# Mutating a nanobody against a Torulaspora methyltransferase

The target is methylated-DNA--protein-cysteine methyltransferase from Torulaspora.

Target sequence: MAEQLRYFVVKGKLTNAFLVVQNKTSRVVYLSLGRDEELQYRQARVDFDKLSAKTKVEYELNEREQDNKDLEAVAENVRKLMDDSAPIMVDYEYIFGTEFQKRVWSELEKVPSGQTVTYTTIAKNLGSPNATRAVGNAIGQNKLALIVPCHRCLPASGSTGGFRWGPVLKRKLVRQERFLKIR

Starting nanobody, numbered sequentially rather than by an antibody scheme: EVQLLESGGGLVQAGDSLRLSCAASGRTFDIIIMGWFRQAPGKEREFVAAISWNNGRTYYADSVKGRFTISRDNAKNTVYLQMNSLKPEDTAIYYCAAVPAGYAGGVRSEVVYNYWGQGTQVTVSS

In silico complex, binder last:
């Protein structure tokens, strides 16, 4: 039948996080960055509608219920991750993505805070050194900001490159993580 | 770096219990997660359970939830996997693994686990 999902916003210093979690497991299935909750909700609706068309699964997005301790814990962990680059893991599940996209995102997961990787290196690690454009497109389709750290992937030139949630935020996230590594 | 040593595997009957141990040694101060994966013959290695080193939060694969319990003893740098109500499909090599600081997600994803033990065989006969 319909998959039951809960959504909520976690406010942070650099930005806010819009989260969608599975009601049954409290696993994060969607995380976007920005300060306009209405826009973030509408974009999530678009993304889940596209997913529904592909999977033939209905997704019901309802606001989280008050006093849900599991979701309060998720929210607090995401806030610490976002604001402090805390060494805290957030439980998640891929529900978006093609097989290739998930391979790209898995390579990104190997890049720890304080380090970066190039698009070319990701393509090489996948055994497809000529696939740099396809890798970039896959990275741009990431639906799990921070958890799958697409902000850690930069062009070989050293420029900021693209980021689904804007290049200014990308630069700030990379700088914050490098600062904490130095310390 | 970090060395992980599993113990406690063996041959048991369906319905029995077994407890696995994993002792960590070396540079253990930056480990944030310890956990267990398993690999059955002819199958890909799969997540079983994990525990946060600092706050004790636990994570379980759906297939073992309610039957397996992960716990830790920080004084001994050791984690335990208590496996109850064992089934023949639990037969596998069980690997201890650990995640260093710097990762935001992927408690269930083997790619963030940088340290691995050599594995211990668990065989469950019917």
């Amino acid at each position: 039948m319909a998959e039951q999902l809960r959504y909520f916003v976690v406010k942070g210093k650099l930005t806010n996080a819009f989260l969608v979690v599975q009601n049954k497991t409290s696993r994060v299935v969607y995380l976007s960055l920005g300060r306009d909750e209405e826009l973030q909700y509408r974009q999530a609706r678009v993304d889940f509608d596209k997913l529904s068309a592909k999977t033939k699964v209905e997704y019901e997005l309802n606001e989280r219920e008050q006093d849900n301790k599991d979701l309060e814990a998720v929210a607090e962990n995401v806030r610490k991750l976002m604001d402090d680059s805390a060494p805290i893991m957030v439980d998640y599940e891929y529900i978006f993505g093609t097989e290739f996209q998930k391979r790209v995102w898995s390579e990104l997961e190997k890049v720890p805070s304080g380090q970066t990787v190039t698009y070319t290196t990701i393509a090489k690690n996948l055994g497809s050194p000529n696939a740099t454009r396809a890798v970039g497109n896959a990275i741009g389709q990431n639906k799990l900001a921070l958890i799958v750290p697409c902000h850690r992937c930069l062009p070989a030139s050293g420029s900021t490159g693209g980021f689904r949630w804007g290049p200014v935020l990308k630069r700030k996230l990379v700088r914050q993580e490098r600062f904490l590594k130095i310390r | 770096e970090v060395q992980l040593l599993e113990s406690g595997g063996g041959l048991v009957q369906a319905g029995d219990s077994l407890r696995l141990s994993c002792a960590a040694s070396g540079r253990t101060f930056d480990i944030i997660i310890m956990g267990w994966f398993r690999q059955a013959p002819g199958k890909e290695r799969e997540f079983v359970a994990a525990i946060s080193w600092n706050n004790g939060r636990t994570y379980y694969a759906d297939s073992v939830k309610g039957r397996f319990t992960i716990s830790r003893d920080n004084a001994k740098n050791t984690v335990y996997l208590q496996m109850n109500s064992l089934k023949p499909e639990d037969t596998a090599i069980y690997y201890c693994a650990a995640v260093p600081a710097g990762y935001a997600g992927g408690v269930r994803s083997e790619v963030v686990y940088n340290y691995w033990g050599q594995g211990t065989q668990v065989t469950v006969s019917s």

All structures and binding outcomes here are computed predictions, not measurements.

1. For A101T, Y103W and S109G, all in the binder's CDR3 loop, the model expects binding to fall sharply. Originally, Y103 rests against target E109, K110 and P112, while A101 and S109 only graze the surface. The candidate has no reliable pose. Tryptophan may be too bulky, but the three effects cannot be separated. The starting design remains the current lead.

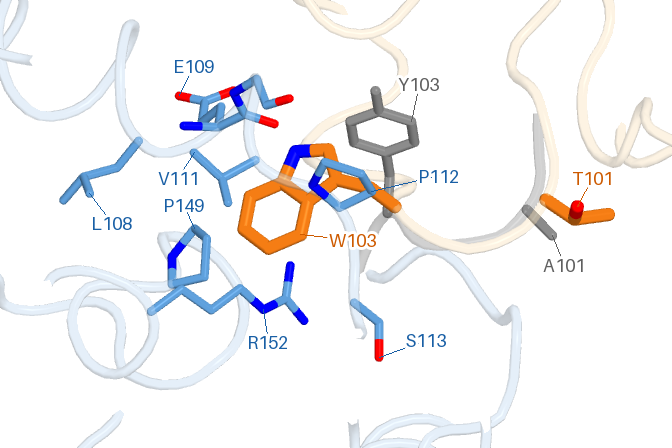
Y103W and A101T overlaid on the earlier pose near target E109, K110 and P112, with old side chains gray, new ones orange and target residues blue. These views use one predicted model apiece and draw its polar contacts as dashes; the text counts only contacts that most of the models share.

2. Checked in silico, Y103R, G106D and R108M together look like a major downgrade. In the current lead, binder R108 forms a salt bridge with target D91. Methionine cannot replace that charge, and G106D adds an acid nearby. Either could explain why the candidate cannot be placed with confidence.

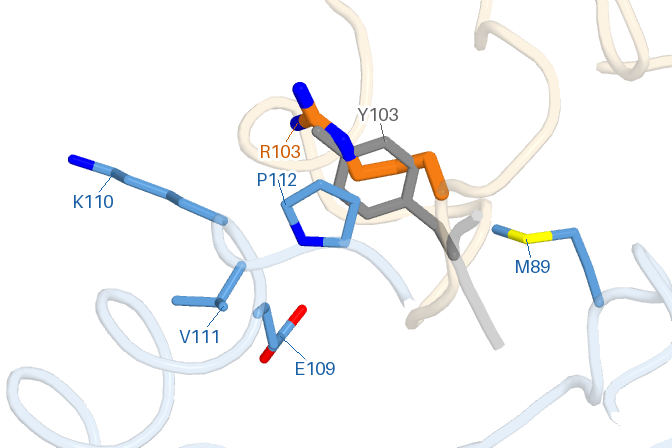
Y103R overlaid on the earlier pose near target E109, K110 and P112.

3. The predicted annotation for V107P is affinity-enhancing. This CDR3 residue lies against target D91 as either valine or proline, but its neighbours shift. Binder A104 gives up target L81 and a backbone hydrogen bond to V90, and meets target P149 instead. Binder G105 gains a backbone hydrogen bond to target I147, and binder V112 reaches target M89. Proline restricts the backbone, so it may favor a loop shape that fits better. This candidate becomes the current lead.

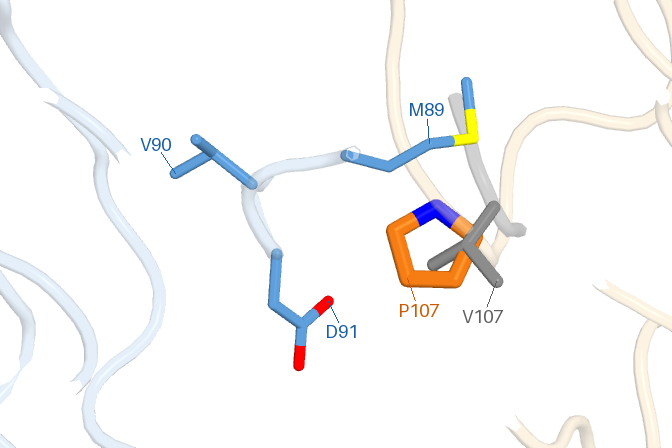
V107P beside target M89, V90 and D91.

4. If P107R is applied, binding is predicted to drop steeply. Proline sits against target D91, where arginine might seem to offer a salt bridge, yet no dependable pose emerges. Since valine and proline both fit, compact shape probably matters more here than complementary charge.

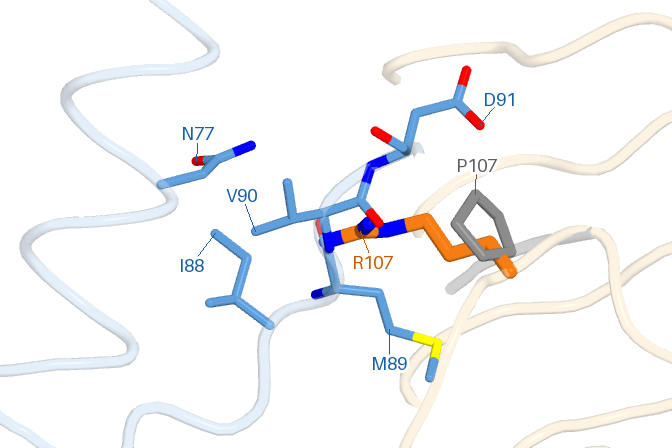
P107R overlaid on the earlier pose near target M89, V90 and D91.

5. For V111A in CDR3, the model expects binding to fall. Valine contacts target E109 and K110, whereas alanine contacts target S106 and K110. The smaller side chain probably covers less of the hydrocarbon stems of the charged residues. Valine stays.

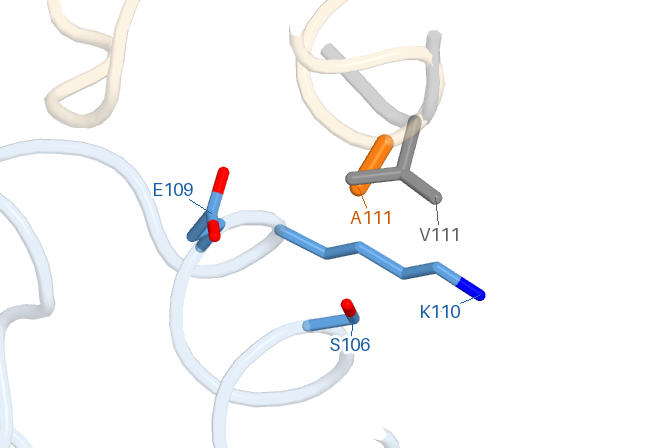
V111A beside target S106, E109 and K110.

6. Y59L in CDR2, with Y103L and V112M in CDR3, looks like a severe downgrade in silico. In the current lead, Y59 meets target D91, Y103 meets target K110 and P112, and V112 meets target M89 and E109. With all three patches altered and no trustworthy pose, no single mutation can be blamed.

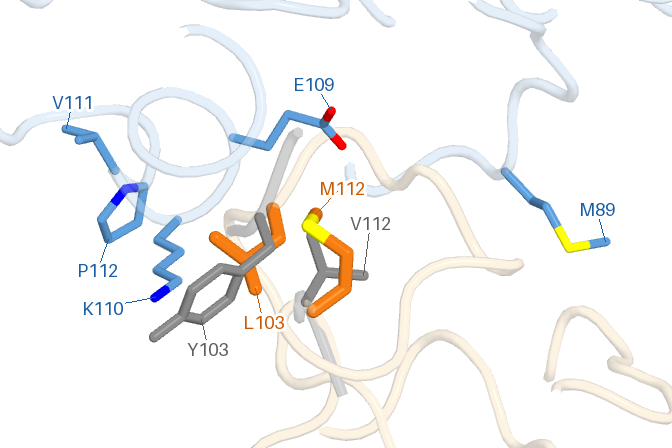
Y103L and V112M near target M89, E109, K110 and P112.

7. Y103K is predicted to be affinity-enhancing. Tyrosine lies against target K110 and P112; lysine keeps the K110 contact and hydrogen-bonds to that residue's backbone. Binder A104 also gains packing and a backbone hydrogen bond with target E109, although binder V111 loses touch with it. A flexible lysine can reach a backbone carbonyl, which may offset the cost of approaching another lysine. This candidate becomes the current lead, carrying V107P and Y103K.

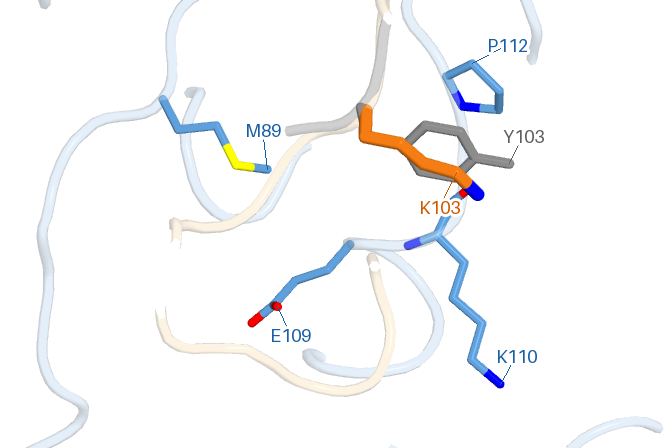
Y103K beside target E109, K110 and P112.

8. If G102P is applied to CDR3, predicted binding goes down. Glycine makes a backbone hydrogen bond with target S113. In this candidate, proline loses that bond and touches target P87, and the backbone bond between binder A104 and target E109 also disappears. With these neighbours, the loop seems to accommodate the ring at the expense of hydrogen bonding.

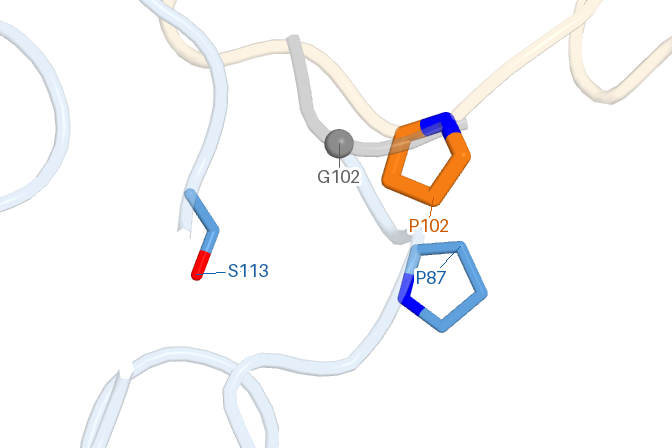
G102P with target P87 and S113.

9. For G106E, V111H and V112Y, the model expects a large fall in binding. In the current lead, G106 skims target M89, V90 and Y92, while the two valines cover target S106, K110, M89 and E109. All three replacements are larger, so crowding is plausible, but there is no reliable pose to confirm it.

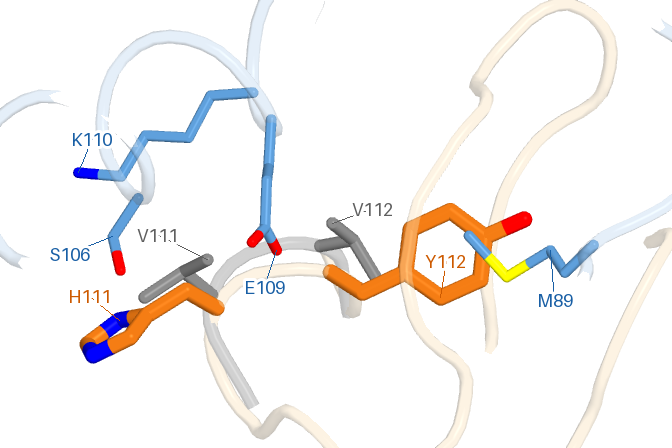
V112Y and V111H overlaid on the earlier pose near target M89, S106, E109 and K110.

10. Checked in silico, G102R looks like a major downgrade. Arginine preserves the backbone bond to target S113 and adds contact with target K181, but binder A104 loses its backbone bond to target E109. That loss and the meeting of two positive side chains may contribute, though the contacts do not fully explain so large a drop.

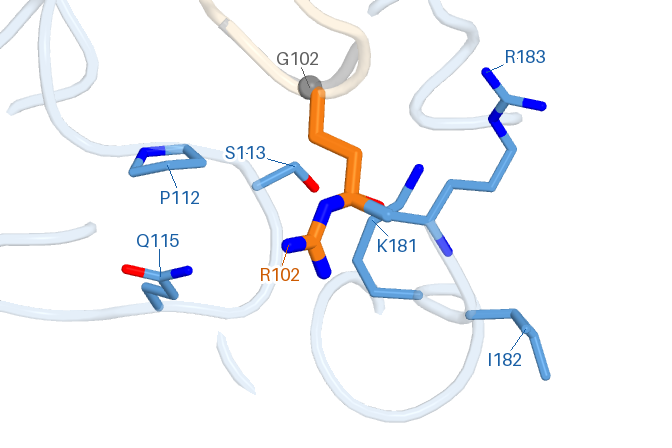
G102R near target P112, S113 and K181.

11. The predicted annotation for Y59N, G105F and V111Y is strongly affinity-reducing. In the current lead, Y59 touches target D91, G105 bonds to the backbone of target I147, and V111 rests on target S106 and K110. The candidate finds no convincing placement. A phenyl ring could obstruct the close backbone approach at binder position 105, although the other mutations may also matter.

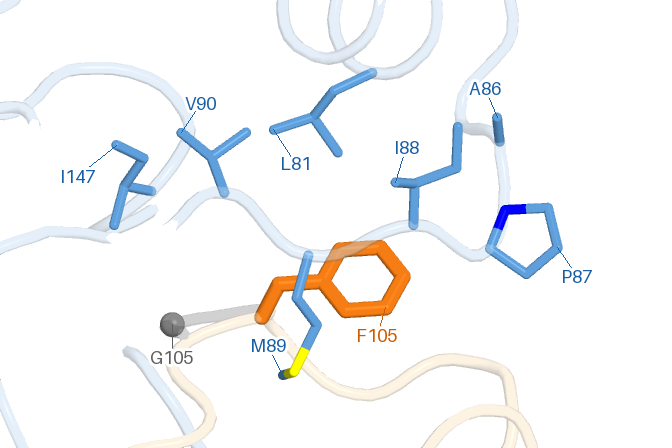
G105F overlaid on the earlier pose near target L81, V90 and I147.

12. If R108Y is applied to CDR3, binding is expected to drop sharply. Arginine lies against target R27 and D91, forming a salt bridge with the latter. Tyrosine removes the like-charge pairing with R27 but also forfeits the bridge, and the pose becomes uncertain. The attraction to D91 appears to be worth the nearby repulsion.

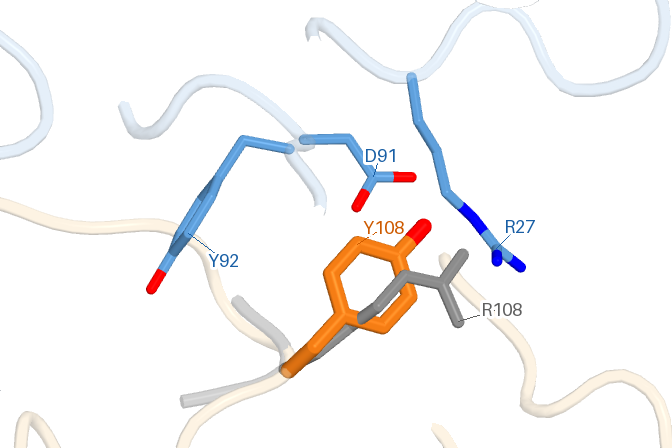
R108Y overlaid on the earlier pose near target R27, D91 and Y92.

13. For V112I, the model expects binding to fall. Both side chains contact target M89 and E109, but with isoleucine, binder V99 loses its own contact with M89. Even one extra methylene may disturb the packing around this target methionine.

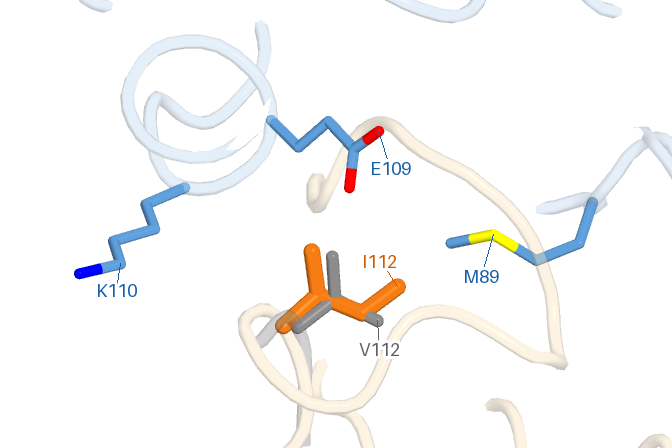
V112I beside target M89, E109 and K110.

14. G106D alone looks like a severe downgrade in silico. Glycine only brushes target M89, V90 and Y92, yet replacing it leaves no credible pose. There may be no room for a side chain, the loop may need glycine's backbone freedom, or target D91 may repel the acid. A residue with little contact can still be hard to replace.

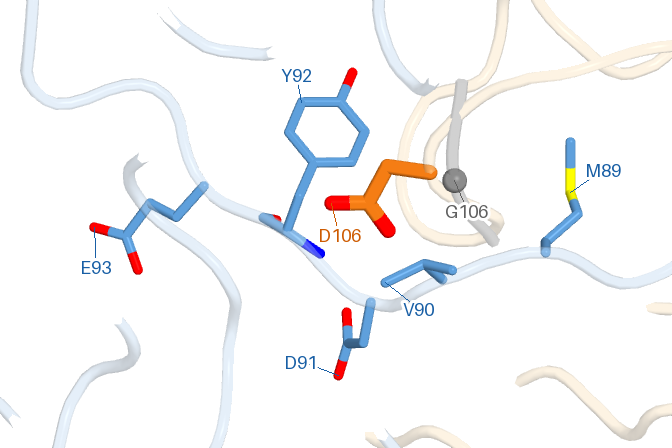
G106D overlaid on the earlier pose near target M89, V90, D91 and Y92.

15. G102W, R108Y and V112Y together are predicted to be strongly affinity-reducing. The original residues supply, respectively, the backbone bond to target S113, the salt bridge to target D91, and packing against target M89 and E109. The candidate cannot be positioned reliably. R108Y is already very costly alone, so this says little about the other two mutations.

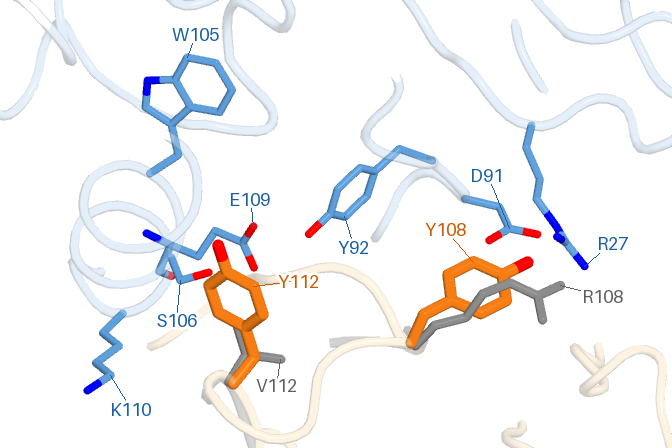
V112Y and R108Y overlaid on the earlier pose near target R27, D91, E109 and K110.

16. If G105S is applied, predicted binding goes far down. Glycine hydrogen-bonds to the backbone of target I147, and even a small serine leaves the pose unresolved. This suggests that the middle of CDR3 needs a tight approach or a backbone conformation that suits glycine.

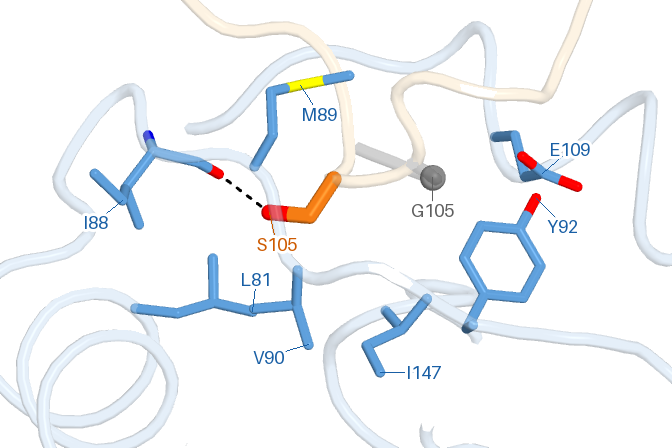
G105S near target L81, V90, Y92 and I147.

17. For I33M in CDR1, with G102P and A104T in CDR3, the model expects binding to rise. M33 contacts target M89, as isoleucine does. P102 now keeps the backbone bond to target S113 and nestles against target P112 and S113. T104 trades alanine's contacts with target E109 and P149 for packing against target L81 and a hydrogen bond to target R152, a pairing that suits threonine's methyl and hydroxyl groups. Binder G105 switches its backbone bond from target I147 to V90, and binder K103 loses its hydrogen bond but gains contact with target P112. Since G102P alone is unfavorable, its effect seems to depend on its companions, though no one mutation can take the credit. This candidate becomes the current lead.

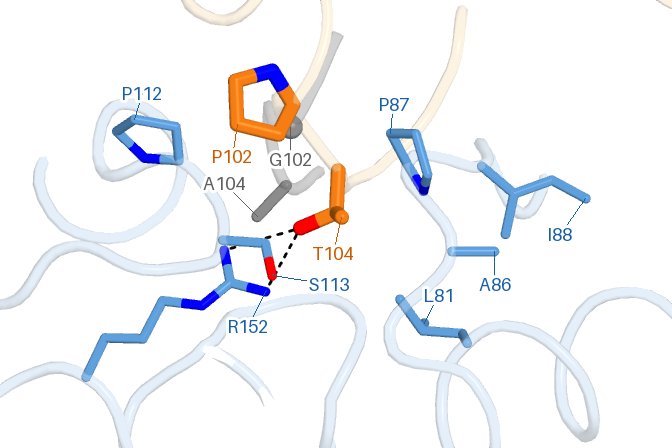
A104T and G102P near target L81, P112, S113 and R152.

Candidate 17 is the best design overall, carrying I33M, G102P, Y103K, A104T and V107P. It is predicted to bind far better than the starting nanobody, and its interface is modelled with confidence.

Final sequence: EVQLLESGGGLVQAGDSLRLSCAASGRTFDIIMMGWFRQAPGKEREFVAAISWNNGRTYYADSVKGRFTISRDNAKNTVYLQMNSLKPEDTAIYYCAAVPAPKTGGPRSEVVYNYWGQGTQVTVSS

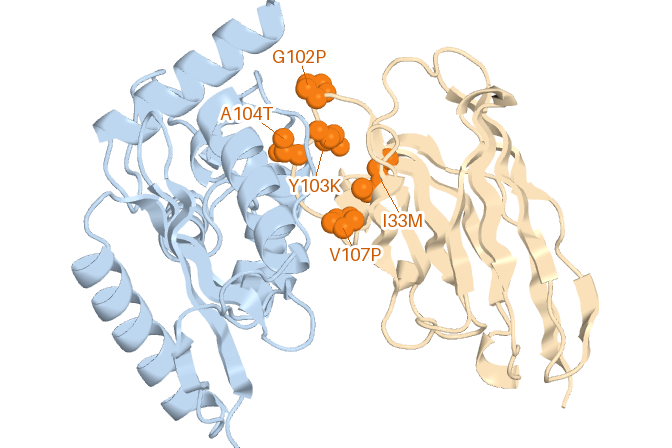
The final complex, with the target pale blue, the binder pale orange and side chains that differ from the start as orange spheres.

The predictions favor a binder whose CDR3 lies close against the target, making backbone hydrogen bonds to target V90 and S113. In that loop they favor glycine at 105 and 106, a compact proline at 107, and arginine at 108 to pair with target D91. Lysine at binder position 103 suits the surface around target K110 and P112, while valines at binder 111 and 112 fit against target K110, E109 and M89. Binder P102 is favored only in the company of M33 and T104, the latter reaching target L81 and R152. Outside CDR3, binder I32 and M33 provide nonpolar contact with target P87 and M89, binder Y59 rests on target D91, and framework D62 forms a salt bridge with target R27.

The predictions argue against adding side chains at binder positions 105 and 106, placing arginine at 102 or 107, giving up the salt bridge at 108, or resizing the valines at 111 and 112.